Side-chain replacements in a minibinder for ATP synthase subunit delta

The starting design is a helical minibinder of 76 residues, modelled against ATP synthase subunit delta from Ectopseudomonas mendocina.

Starting design: SNEEIVEEVRKEFKELKIEAYNMKVPKKVRRRLERKIRKVDRILRSKKHFDEKDVRELISLQVQIVLILIVEALLQ

Target: MINTNTLARPYAKAAFEFASAAQQADAWLNMLSLSAAAVQTPAVAQQLVNPALTDEQKVNVLAQICAGHIDASFSNFLRSLGSNDRLSLLPVVREQFAVLKAEAERALDVEVESAFELNAEQLQTLAAALSKRLDRTVQPKPVVNPALIGGVVIRAGDLVIDGSVRGKLNKLAEALKS

Co-folded model of the target and the binder:
Amino acid sequence: MINTNTLARPYAKAAFEFASAAQQADAWLNMLSLSAAAVQTPAVAQQLVNPALTDEQKVNVLAQICAGHIDASFSNFLRSLGSNDRLSLLPVVREQFAVLKAEAERALDVEVESAFELNAEQLQTLAAALSKRLDRTVQPKPVVNPALIGGVVIRAGDLVIDGSVRGKLNKLAEALKS
Amino acid sequence: SNEEIVEEVRKEFKELKIEAYNMKVPKKVRRRLERKIRKVDRILRSKKHFDEKDVRELISLQVQIVLILIVEALLQ
């Protein structure tokens, strides 16, 4: 049996990725909170299961209740949920979004300086390893510096991992324990 | 010049190979490292003159090797 948390996760992730890229995570949390509260009222809940309403009509019910407080991008998000009959997931989507937002706000910014551009997979692999080691969410900030000639330098607060220095990877493991 | 860059790559690569062989890593990671090391060796051995494409490939491979070693060190 697929539970509501599993069904909501792709929507929460997509919403957070969009909102974060647009620097609107606070606004999106507010819009999710408002719409989540609306779907939990009995009158709205009854409209969401009303077979006489189309998906677009159900979305319009929510959009009208939220009028003046949501934007076009969020309306499109509601339409995506509505077309899959998942507007009732909004409270769970909101909670998962809030967790993602809280983790990102505590994130440690990590500069990753390299002689050659790193792809998204390489950055994610590094970020995951750093996050596990440091027990914190890591936000990698890539910088290309051709002057490094094959080196990688990682700066995370006071921690510096200098991959251009020979024979220091063992000392790196010791430095990470302090 | 390209030749000056390649000479610096040769110097760094010698040390990098030693580090890669000395680090204990899973078998899959060992194979990835060895494949990339062989590719760098092949490029350095096969040519007298290096164009911009060769230099970019060498630098990319060296960065990839360094990154693998950093990730494995972090996971220790």

The binder's third helix supplies most of the interface, lying along a largely nonpolar target surface that includes A115 and F116, the helix from Q122 to R133, and strand residues V152, I154 and I161. The first helix adds glutamates that meet target I149, R166 and G167. All structures and outcomes here are predictions, with no measured affinities behind them. Each variant is built on and compared with the reference, the best design so far.

Variant 1. Q: Binder E15 rests against target R166, and binder L74 against A129, L130, R133 and I161. What do E15Q and L74M do together?

A: The predicted effect is negative, and the starting design remains the reference. Q15 has no lasting contact, while M74 keeps all its position's partners except R133. Either lost arginine contact could be responsible.

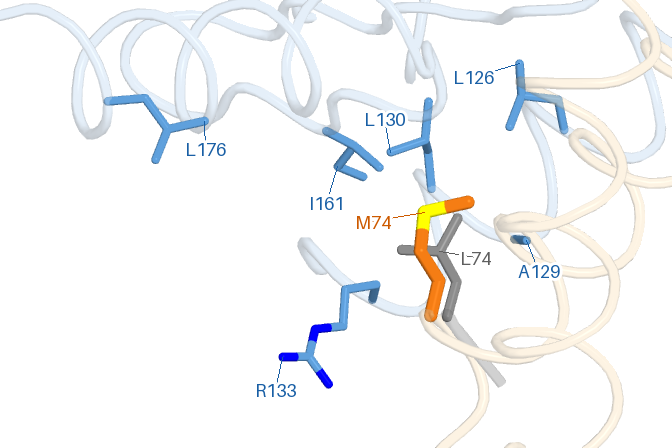
L74M near target A129, L130, R133 and I161, with the old side chain gray, the new one orange and target residues blue. Here and below, any dashes link polar atoms that lie close in one sampled model; the text goes by what most predictions agree on, which may be fewer bonds.

Variant 2. Q: How does V66T fare, given that this binder valine touches target V152 and G163?

A: It is predicted to be tolerated, but is not kept. The threonine retains V152 and hydrogen-bonds to the target's G150 backbone, which may offset the lost G163 contact.

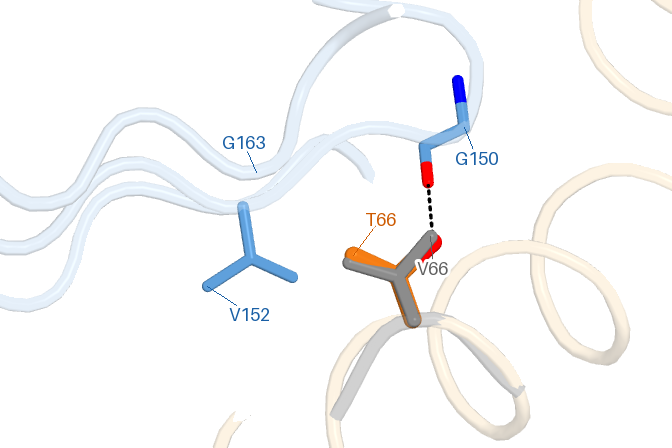
V66T beside target G150, V152 and G163.

Variant 3. Q: Binder L75 leans on target A129. What follows from L75V?

A: The variant scores level with the reference, which stands. Valine only grazes A129, suggesting that this contact contributes little.

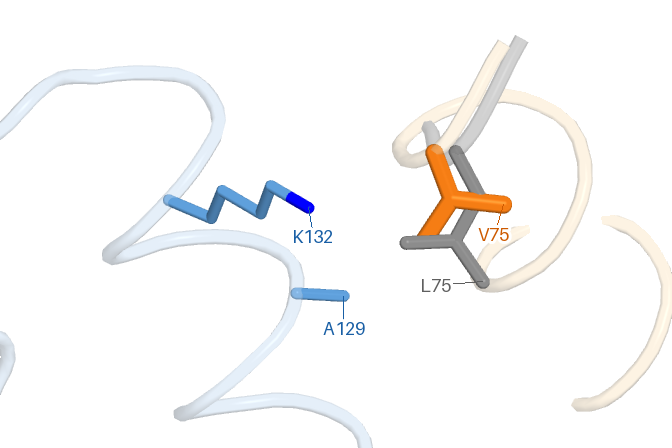
L75V with target A129 and K132.

Variant 4. Q: Binder V63 meets target A115, F116 and G150, while binder I70 meets V152, I154 and I161. What about V63Q with I70Y?

A: The predicted effect is neutral, and neither is adopted. Q63 hydrogen-bonds to the backbone at A115, F116 and G150, and Y70 does so at V152 while also reaching target V165 and L169. Neighboring contacts are both gained and lost. The cost of taking polar groups out of water may cancel the benefit of the new bonds.

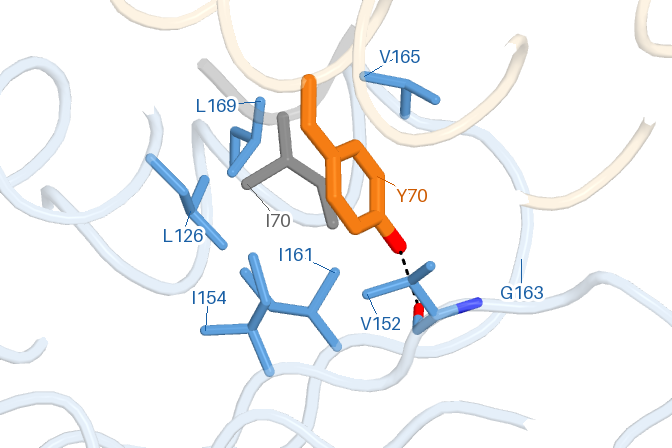
I70Y among target V152, I154, I161, V165 and L169.

Variant 5. Q: V6, in the binder's first helix, has no stable contact with the target. Does V6A matter?

A: It makes no clear difference in silico, so the reference holds. Alanine likewise stays out of the interface.

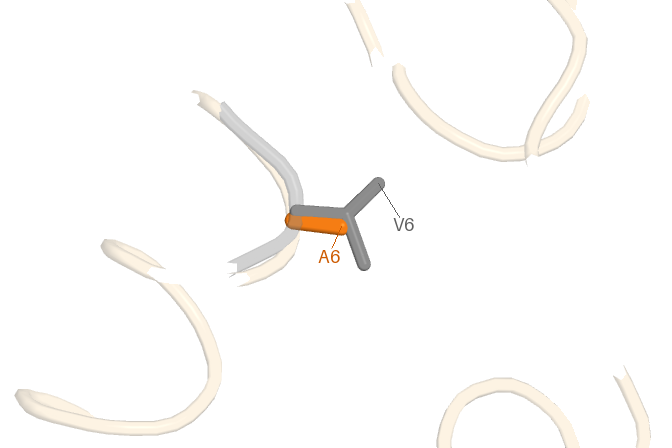
V6A, with no target residue near enough to draw.

Variant 6. Q: Binder Q62 touches target G150, and binder L75 touches A129. How do Q62H and L75M perform?

A: They roughly match the reference and are not retained. H62 keeps G150 and adds a hydrogen bond to the target's G151 backbone, while M75 only brushes A129. Binder V63 and V66 gain G151, but V63 loses G150 and I70 loses target V152, so the changes may balance.

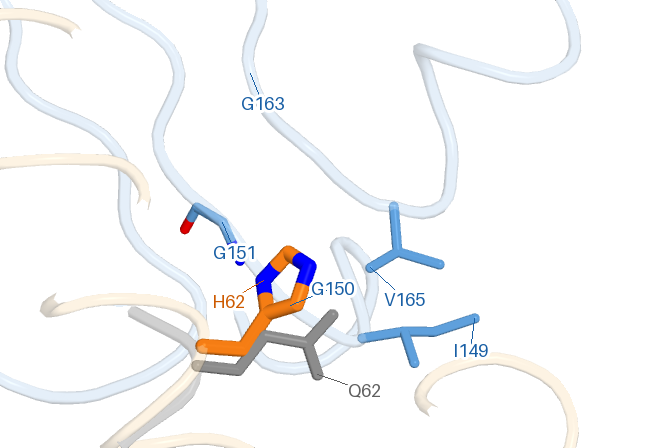
Q62H beside target I149, G150 and G151.

Variant 7. Q: What happens with V66I and L74A, where the binder's valine contacts target V152 and G163 and its leucine contacts A129, L130, R133 and I161?

A: The pair underperforms in silico and is dropped. I66 keeps the same partners, but A74 reaches only A129. Lost nonpolar coverage at position 74 is the likelier cause, although neither replacement is tested alone.

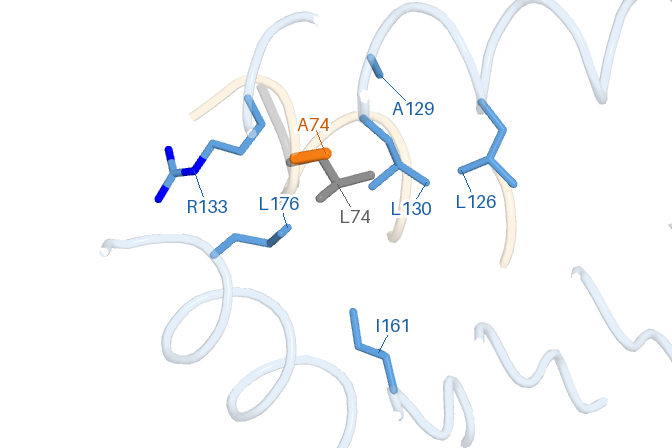
L74A facing target A129, L130, R133 and I161.

Variant 8. Q: Binder S60 sits against target F116. What is the effect of S60T?

A: It is predicted to be damaging, so serine stays. T60 no longer holds contact with F116, and binder I59 shifts from target A115 to I149. The added methyl group may fit poorly beside the aromatic ring.

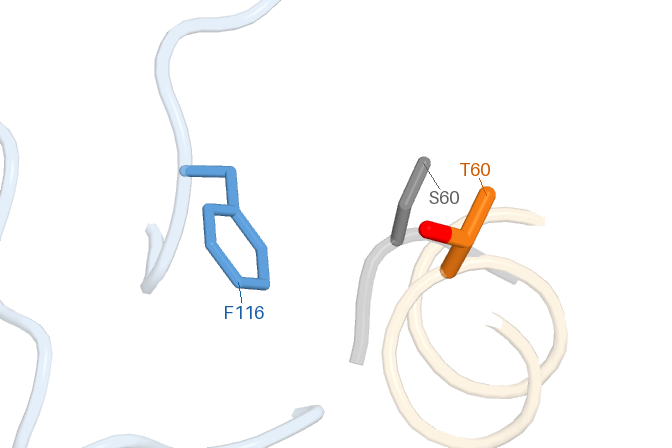
S60T next to target F116.

Variant 9. Q: Binder R56 also lies against target F116. How does R56A compare?

A: It scores about the same, and the reference is unchanged. Alanine hardly reaches the ring, so the arginine's contact appears dispensable.

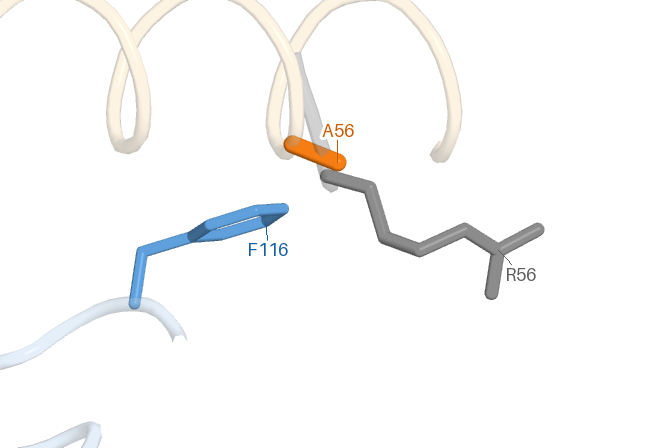
R56A with target F116.

Variant 10. Q: Binder E19 touches target G167 and hydrogen-bonds to its backbone. What does the charge reversal E19K do?

A: It is predicted to be tolerated, without being adopted. K19 finds no steady partner, and binder L69 loses target L169. These contacts seem to carry little weight.

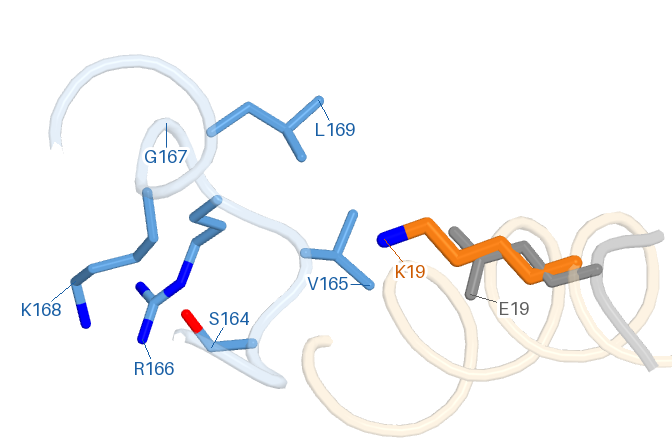
E19K near target R166, G167, K168 and L169.

Variant 11. Q: Binder L67 contacts target L118, Q122 and L126, and binder V71 contacts T125 and L126. What comes of L67H with V71S?

A: The variant scores far below the reference and is discarded. It cannot be placed reliably on the target, so its contacts are unknown. Polar side chains probably suit the greasy patch around L126 poorly, though the two replacements' shares cannot be separated.

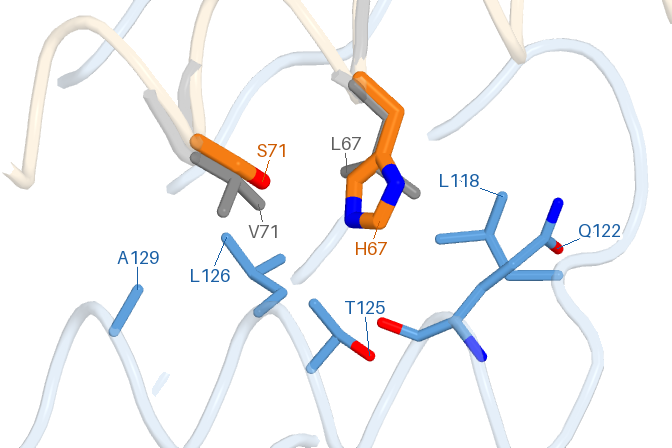
L67H and V71S laid onto the reference's pose, near target L118, Q122, T125 and L126.

Variant 12. Q: Binder I59 touches target A115, and binder L69 touches L169. How do I59M and L69M fare?

A: Their predicted effect is neutral, and both are left behind. The methionines keep those partners, and M59 also reaches target P146 and I149. The added contacts bring no evident gain, perhaps because flexible side chains are costly to hold still.

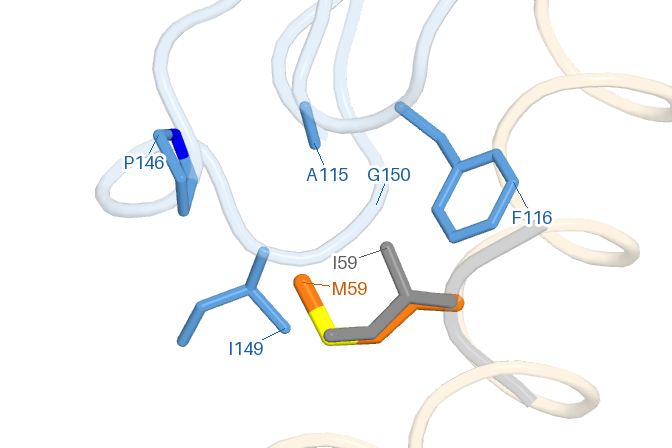
I59M among target A115, F116, P146 and I149.

Variant 13. Q: E12, in the binder's first helix, forms a salt bridge with target R166. What results from E12F?

A: It outperforms the starting design in silico and becomes the reference. The ring lies against target G150, G151, S164, V165 and L169. Binder L16 takes over from L69 in touching L169, while binder I70 and A73 reach target L172 and L176, respectively. Glycines leave the backbone accessible to a flat ring, and covering this patch plausibly outweighs the lost salt bridge.

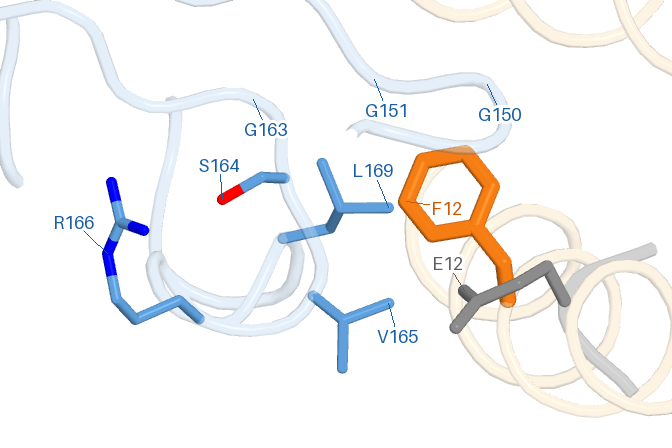
E12F with target G150, G151, S164, V165, R166 and L169.

Variant 14. Q: Binder loop residue V25 has no regular target partner, and binder Q62 touches target G150. What do V25L and Q62S do?

A: The predicted effect is positive, and both are carried forward. L25 remains off the interface, while S62 keeps G150 and hydrogen-bonds to the target's G151 backbone. Binder F12 trades G150 and G151 for G163, and binder V63 trades G150 for G151 and V152. A small serine may let the helix settle better, since H62 made a similar bond without a gain. A contribution from L25 cannot be excluded.

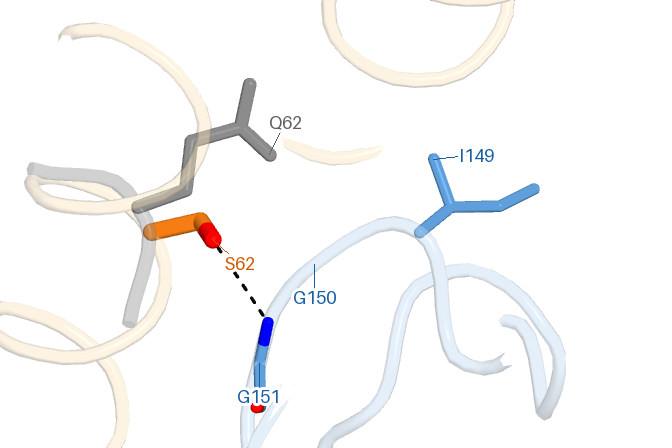
Q62S beside target I149, G150 and G151.

Variant 15. Q: Binder V9 makes only glancing contact with target I149. How does V9L perform?

A: It is predicted to be advantageous and joins the reference. Leucine rests against I149, and binder F12 regains target G151. The longer nonpolar side chain probably closes a gap beside this target loop.

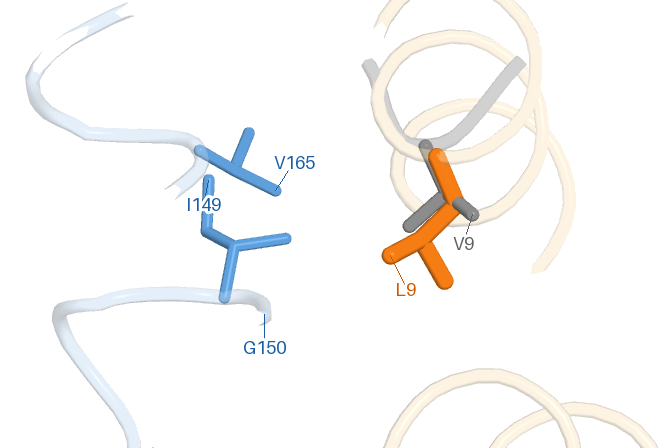
V9L near target I149, G150 and V165.

Variant 16. Q: Binder E8 now just skims target I149 and V165, while binder V71 contacts T125 and L126. What about E8L with V71I?

A: The pair scores on a par with the reference and is not kept. I71 has the same partners, L8 reaches target L169, and binder E15 gains a salt bridge with target K168. Binder L9 loses I149, however, which may offset those additions.

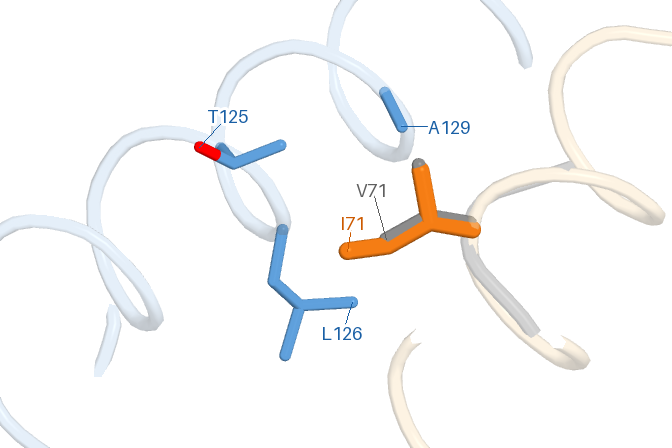
V71I facing target T125, L126 and A129.

Variant 17. Q: Binder F12 touches target G151, G163, S164, V165 and L169. What does F12V change?

A: The predicted effect is strongly negative, so phenylalanine stays. Valine reaches only V165, and binder S62 loses target G150. Nonpolar character alone seems insufficient here; the ring's size and flat shape probably matter.

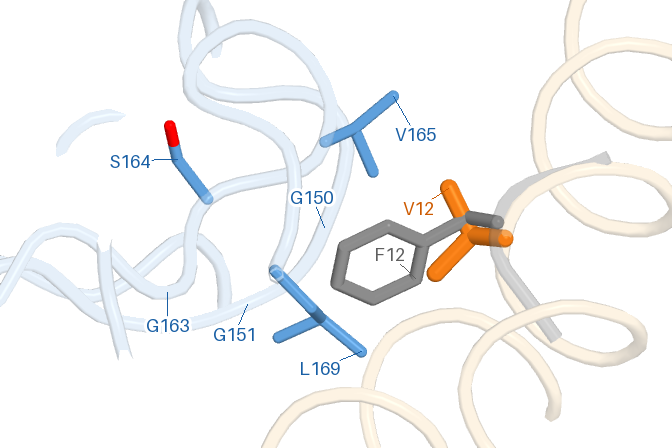
F12V among target G151, G163, S164, V165 and L169.

The best design overall is variant 15, carrying V9L, E12F, V25L and Q62S. It scores far above the starting design, and its interface is predicted with confidence.

Final design: SNEEIVEELRKFFKELKIEAYNMKLPKKVRRRLERKIRKVDRILRSKKHFDEKDVRELISLSVQIVLILIVEALLQ

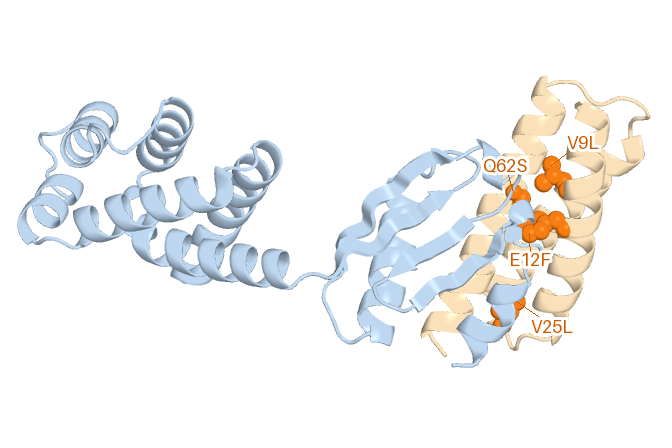
The final complex, with the target pale blue, the binder pale orange and side chains that differ from the start as orange spheres.

For this target, the predictions favor a largely nonpolar third helix supported by nonpolar contacts from the first. On the binder's first helix, they favor phenylalanine at position 12, spanning target G151 and the stretch around V165, and leucine at position 9 against target I149. On the third, they favor keeping L67 and V71 against the target helix around L126, and L74 against A129, L130 and R133, although that evidence comes from paired replacements. Binder V63, V66 and I70 cover the target's loops and strands, and accept polar replacements that hydrogen-bond to its backbone, without a gain. Serine is preferred over threonine at position 60, and serine at 62 is favored in combination with L25.

The changes to avoid are shrinking F12 to valine, branching at position 60, making 67 and 71 polar together and, probably, shortening L74. Binder positions 6, 19, 56 and 75 appear forgiving, and extra contacts or hydrogen bonds do not by themselves ensure better predicted binding.